The target was a GxxExxY protein from Alphaproteobacteria, or possibly one domain of it.

Target sequence: MDQQTIENTMLAAIATLQQEEATILQFDVGERTICACLAAILKRTFDHHAVHVEYNRHGIYPKEIELPDGAGELTEKRIFPDIIVHKPGHDDANLLVVEVKKTTNPVDDDLDIAKLQQIKQQIGYDFAVFLRLPTGPHPDPAGLRIVWV

Starting minibinder sequence: MESKIYIRPIKPKDLIIVTIRRDKDGNVDVNIAVFEKDKDKNVFPLPTKTEEYKANSSLDDEELAERIKEEVKKKYFGGSDKDVSVLIIIIED

Modelled complex:
């Protein structure tokens, strides 16, 4: 699968989410709930893969990566990617990793993007994407951000 | 790669995603991905058809998006008033 195909497929999944779960997004529900909804859509799209939320295994071992701490030093941390598309227990089938933030969450994107860069590099995903999804009573479509790593 | 994306919520039966990559000189690369909805799973699987072409335009982003939307509807649906969702994304690199 090439980059343009995964980008088009993700855009179609986001459009499906916005159509099917407009009320959940409008209620500004927690990011975990939004991730579960998006993962369900991705599972229907990638029906030959497993799609999981907050999955912490790399093969049969917990996923651990090196991340900067608050002082900028690298430390090894157990990670929970928001959404992954993969085949459990196999490192050669890690297709996609997704990190999600709501537009109503004031935390900036930089840490999530840095996390994705390390997850893609150290665990070995083919594609990695950060999504900032519009939520709240009047979600602004211009607030949608998609960053491929 | 970072992009700015314009997504318009629509009630799709079929979905066309048009990705427009634009430079400062008015050169555009247009990618068209046609999705047929899987009615049993209620999802758009992988694209059933893709097309790419190059163009040049001095229209602003909104005018360009509307122009390409109408061209795509005409090409893939004969200009009919069928309920087809067209999603336009403009990416400035």

All structures and binding changes described here came from a computational model's assessment of predicted interfaces, and none was measured.

In the first step, the variant carrying E2R, I10L, P12A and L87H was predicted to bind about as well as the starting design, which remained the current lead. In a binder loop, I10 had only grazed target Q19, whereas leucine rested against both A15 and Q19. Nearby, P12A removed a faint contact with Q19. Binder position 2 had no stable partner before or after, and histidine at 87 brushed target A15 as leucine had. These small changes were either unimportant or offset one another.

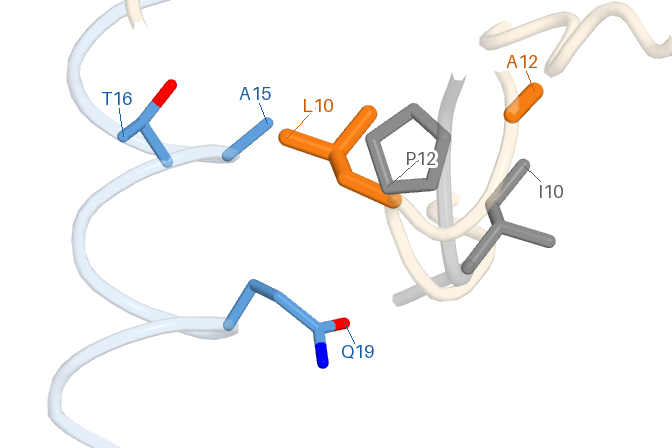
Binder swaps I10L and P12A beside target A15, T16 and Q19, with old side chains in gray, new ones in orange and target residues in blue. Here and below, any dashes link polar atoms that lie close in one sampled model; the text goes by what most predictions agree on, which may be fewer bonds.

The variant with I17V, R21H, F35M and K41M behaved as a compromised binder in the model, which could not place it reliably on the target. In the lead, strand residues I17 and F35 together covered target N8, L11 and A12. Binder R21 formed a hydrogen bond with target Q4 and a salt bridge with E7, while binder K41 paired with D47 and made a backbone hydrogen bond to R44. Losing the charge pairs or altering the packing could each have been responsible.

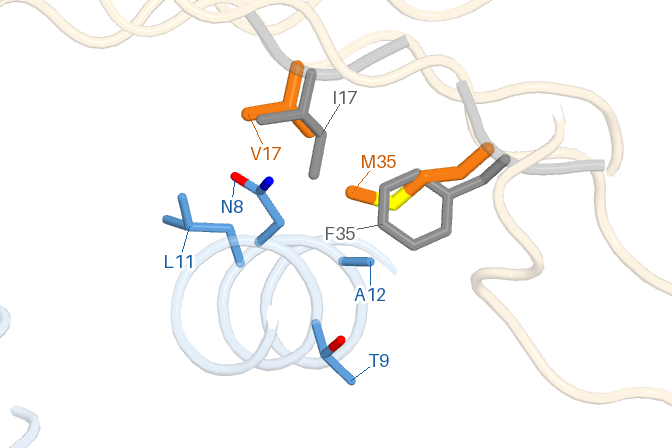
F35M and I17V near target N8, T9, L11 and A12, with the variant laid onto the earlier design's pose.

For K11R, N42M, F44Y and L87E together, predicted binding was lower, and the pose became uncertain. Binder loop residue N42 had formed a hydrogen bond with target E20 that a methionine side chain could not supply. The other positions had made only glancing contacts: K11 with target Q19, F44 with A12, T16 and T45, and L87 with A15. A glutamate at 87 may have been costly beside a nonpolar surface, but no swap was tested separately.

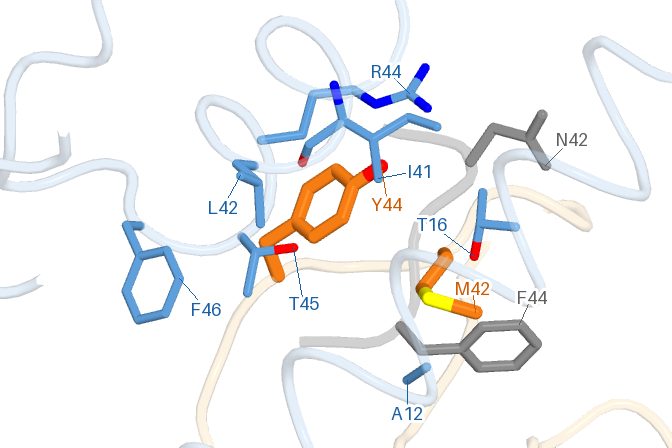
N42M and F44Y near target A12, T16, I41, R44 and T45, with the variant laid onto the earlier design's pose.

The I17M variant was a weaker predicted binder than the current lead and had no dependable docked position. From the binder's second strand, I17 had pressed against L11 and A12 on a target helix. Methionine is also hydrophobic, but it is longer, unbranched and more flexible. The result suggested that this patch required the shape of isoleucine as well as its nonpolar character.

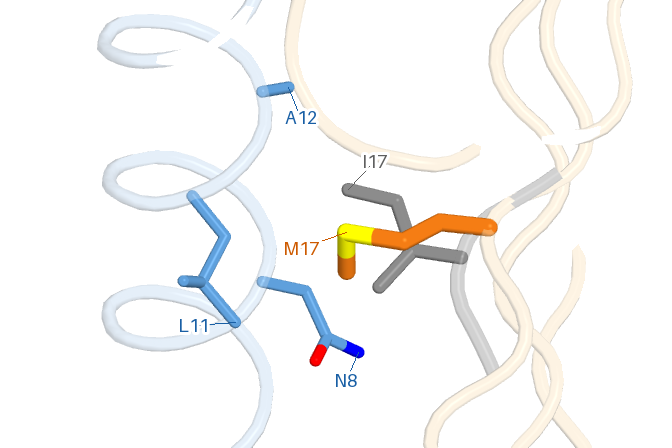
I17M beside target N8, L11 and A12.

Variant E2D behaved in the model as a binder equivalent to the current lead and was not kept. Glutamate in the binder's N-terminal loop had no lasting target contact, and the shorter aspartate only skimmed target R145, forming no salt bridge despite the opposite charges. Elsewhere, binder N31 gained a hydrogen bond to target Q4, with no evident benefit.

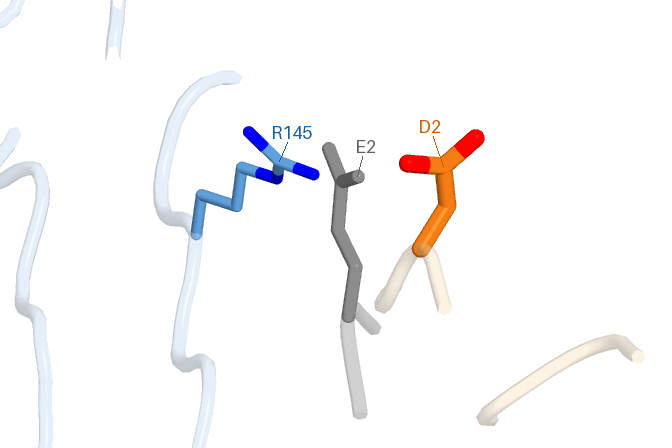
E2D near target R145, with the old binder laid onto the new pose.

For the combination of I5A, R21Q, N31S and L87M, computed binding was lower, and no trustworthy pose emerged. Binder I5, in the first strand, had lain against target L144 and I146, which alanine would struggle to reach. Glutamine at 21 could not retain the salt bridge to target E7, and serine shortened N31, which had contacted target Q4 and hydrogen-bonded to N8. L87 had been marginal. With several interactions disturbed at once, the loss could not be assigned to one swap.

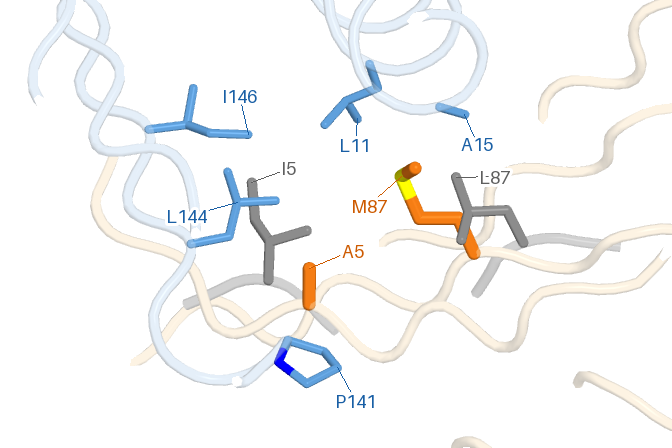
L87M and I5A near target L11, A15, P141, L144 and I146.

The L46Q variant was no different from the current lead in predicted binding, so the lead stood. The binder's loop leucine had made fleeting contact with target M1, T5 and T9, and glutamine made no persistent contact, while binder K41 settled closer against target D47. Position 46 appeared to lie at the rim, where a polar side chain served equally well.

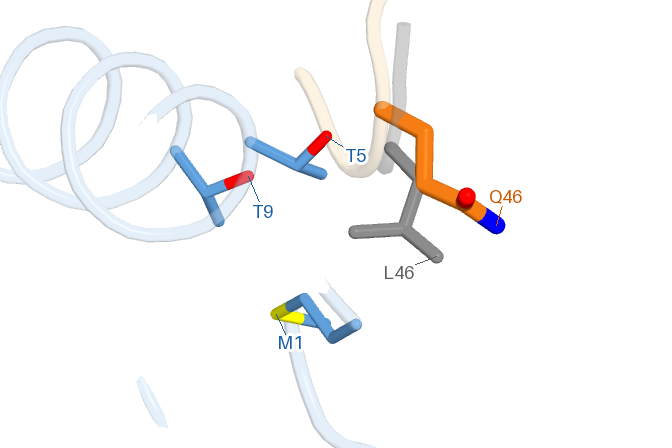
L46Q near target M1, T5 and T9.

Variant R21M behaved as a compromised binder in the prediction, with its placement left unresolved. Methionine kept a long side chain on the binder's second strand but lacked the charged, hydrogen-bonding group with which arginine had engaged target Q4 and E7. This single swap implied that those polar interactions mattered, in agreement with the earlier variants containing histidine or glutamine here.

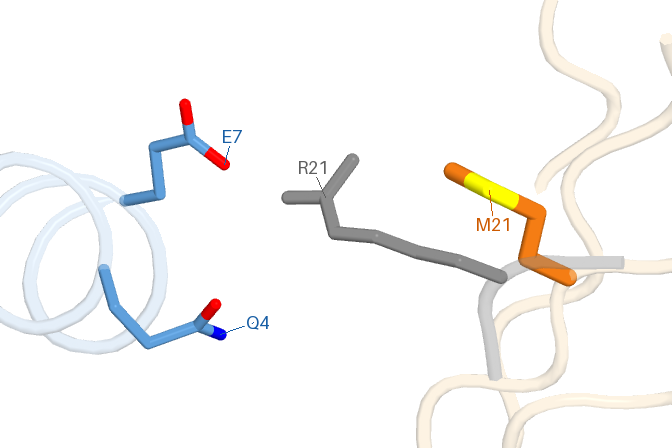
R21M beside target Q4 and E7.

For A33I with V43E, modelled binding was lower, and the docking was unreliable. Binder A33, in the third strand, had sat against target N8, where a bulky isoleucine may not have fitted. Binder loop residue V43 had leaned on target R44. Glutamate might in principle pair with that arginine, but it also replaced a compact nonpolar contact with a charge near target E20. Either swap could have caused the decline.

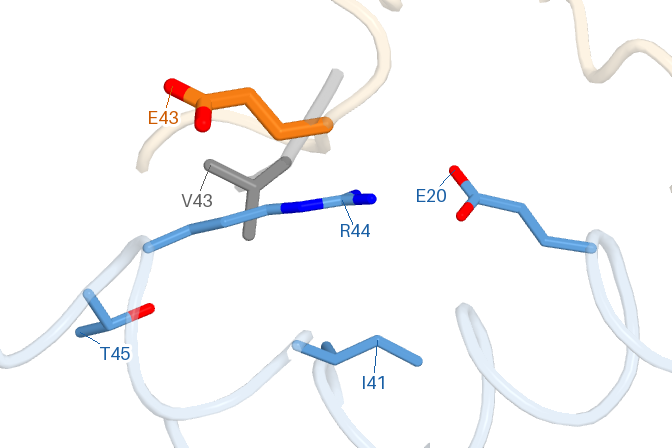
V43E among target E20, I41, R44 and T45.

The F35M variant was a stronger predicted binder than the current lead and replaced it. On the binder's third strand, phenylalanine had touched target N8 and A12, whereas methionine kept only N8. Around it, binder I17 gained contact with N8, F44 with A12, and T19 formed a hydrogen bond to target Q4, although N31 lost its bond to N8. Replacing the rigid ring with a flexible chain may have let neighboring residues seat better against the helix. The earlier loss in a variant containing F35M therefore probably arose from its companion swaps.

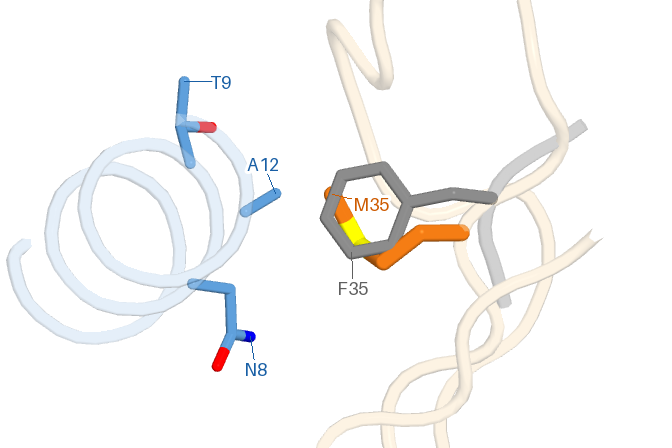
F35M beside target N8, T9 and A12.

Variant N56K behaved as the equal of the current lead in the model and was not carried forward. Neither asparagine nor lysine at this position in the binder's fourth strand had a stable target contact, so the added charge had no apparent partner.

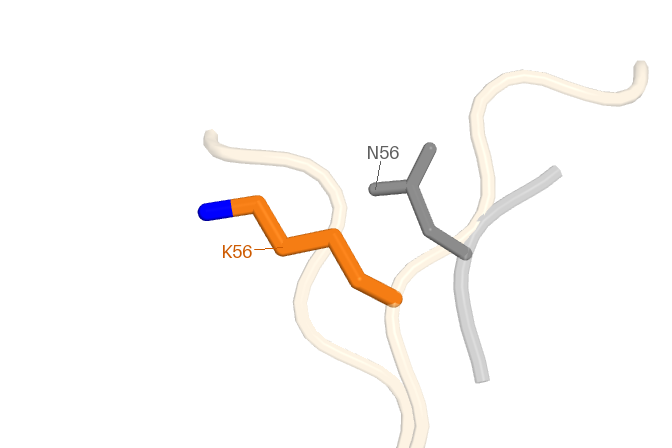
N56K, with no target residue close enough to be drawn.

For I5V with N42G, predicted binding was steady, and the lead was unchanged. Valine at binder position 5 retained target L144 but no longer reached I146. Glycine at 42 gave up the hydrogen bond to target E20 and came only loosely near T16, E20 and R44. Unless the swaps compensated for each other, neither lost interaction was essential, which made that hydrogen bond a less likely explanation for the earlier N42M-containing variant.

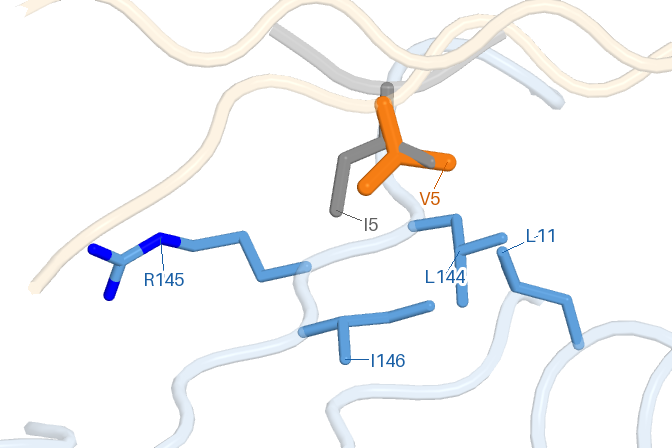
I5V near target L11, L144, R145 and I146.

The variant combining L15A and I17A was predicted to be a much weaker binder than the current lead, and it could not be docked with confidence. Both positions lay on the binder's second strand, where L15 had covered target A12 and I17 had spanned N8, L11 and A12. Two alanines would leave much of this helix face uncovered. The large drop pointed to a central hydrophobic contact, although the share of each swap was unknown.

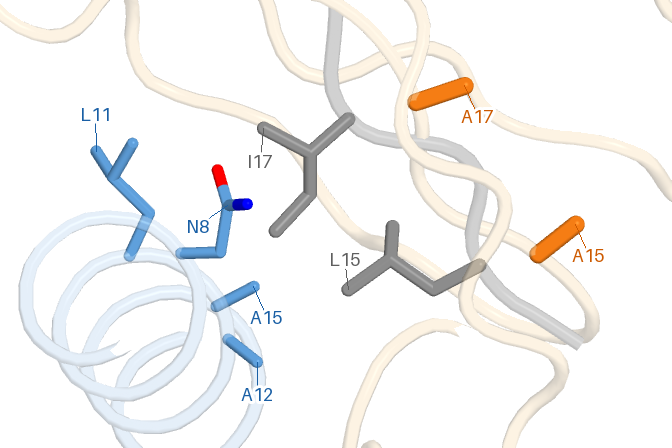
I17A and L15A near target N8, L11, A12 and A15, with the variant laid onto the earlier design's pose.

The variant with K4Y, Y6M, R8Q and D93Q behaved as an improved binder in the model and became the current lead. None of these binder positions, three in the first strand and one at the C-terminus, held a target contact before or after. Elsewhere, binder I5 lost its contact with target I146, and T19 its hydrogen bond to Q4. The contacts did not explain the gain, and no individual swap could be credited.

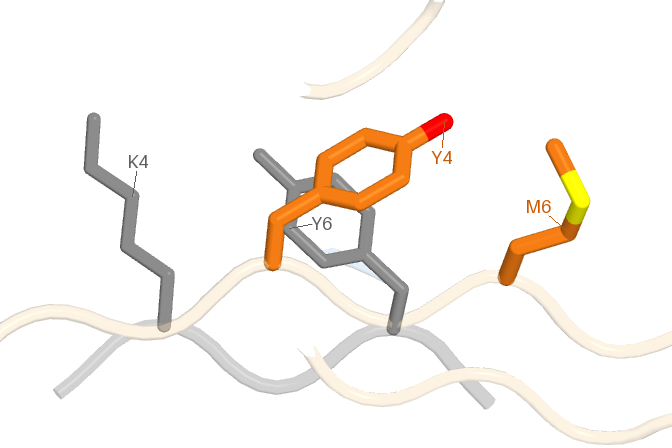
K4Y and Y6M, with no target residue close enough to be drawn.

For I7L, D14S, M35F and Q93D together, predicted binding was far lower. The restored phenylalanine at binder position 35 reached target T9 and A12 as well as N8, and leucine at 7 traded a slight touch on Q18 for packing against A15. Positions 14 and 93 stayed clear of the target. However, binder I17 lost target N8, P45 lost its backbone hydrogen bond to T9, and N42 exchanged its bond to E20 for a backbone bond to R44. The ring may have crowded its neighbors, consistent with the earlier F35M result, though the other swaps could have contributed.

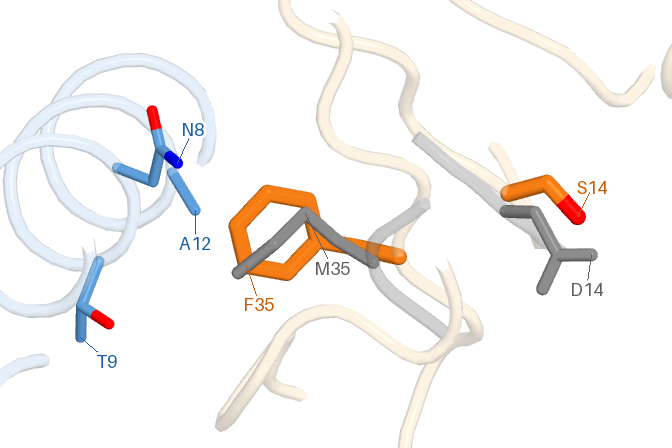
M35F and D14S, with target N8, T9 and A12 drawn.

The variant carrying E2N and E70K was a stronger predicted binder than the current lead and took its place. Whereas binder E2 had found no stable partner, asparagine formed hydrogen bonds to the backbone of target L144 and I146, and binder M1 came to rest on R145. An amide can both donate and accept hydrogen bonds, which suits exposed backbone and might explain why arginine and aspartate had not made these bonds. Position 70, in the binder's helix, remained out of contact. E2N was thus the likelier cause, although it was not tested alone.

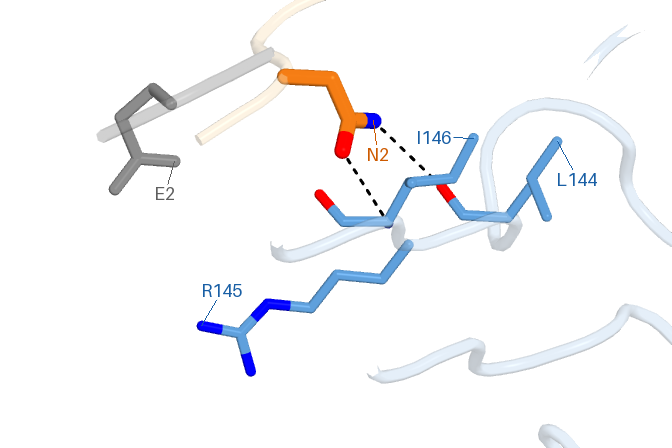
E2N beside target L144, R145 and I146, with the old binder laid onto the new pose.

Variant I88L behaved as a severely compromised binder in the model and was discarded. Neither side chain at this position in the binder's fifth strand contacted the target, yet binder M1 lost target R145 and N2 lost its hydrogen bond to the L144 backbone. The altered branching may have disturbed the binder's own packing and shifted its N-terminus, an indirect effect that remained an inference.

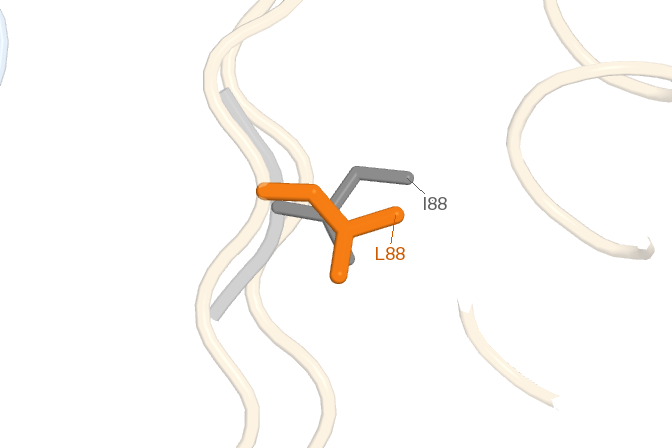
I88L, with no target residue close enough to be drawn.

The best design overall was the lead obtained with E2N and E70K, which also carried K4Y, Y6M, R8Q, F35M and D93Q. It was predicted to bind far better than the starting design, with a confidently modelled interface.

Final sequence: MNSYIMIQPIKPKDLIIVTIRRDKDGNVDVNIAVMEKDKDKNVFPLPTKTEEYKANSSLDDEELAERIKKEVKKKYFGGSDKDVSVLIIIIEQ

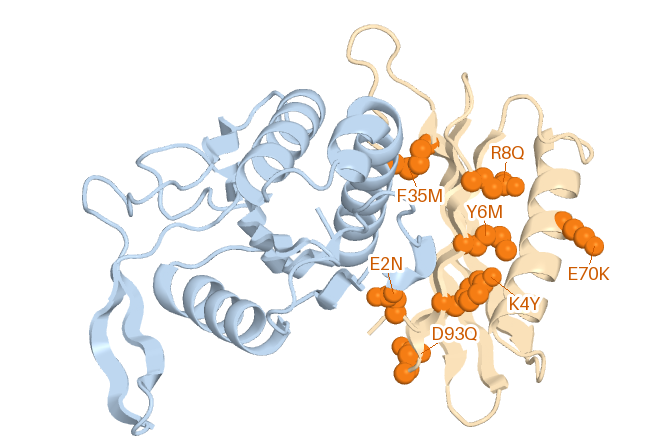
The final complex, with the target in pale blue, the binder in pale orange and side chains that differ from the start as orange spheres.

Overall, the predictions favored close-fitting hydrophobic cover for the target helix around N8, L11 and A12. Binder I17 was central, supported by L15, A33 and L87, and methionine was preferred to phenylalanine at 35. At the start of that helix, target Q4 and E7 favored the charged hydrogen-bond donor R21, with binder T19 and N31 also meeting Q4. Farther along, binder I10 lay against target A15, T16 and Q19.

On the flanks, the favored design offered N2 to the backbone of target L144 and I146, M1 to R145 and V147, and a branched hydrophobic residue at 5 to L144. Binder K41 paired with target D47 and V43 rested on R44, although neither was tested alone. Binder positions 46 and 56 tolerated the swaps tried. The predictions argued against replacing I17 with methionine, trimming L15 and I17 together, removing the charge at 21 or restoring the ring at 35. They also favored keeping I88, even though it made no direct contact with the target.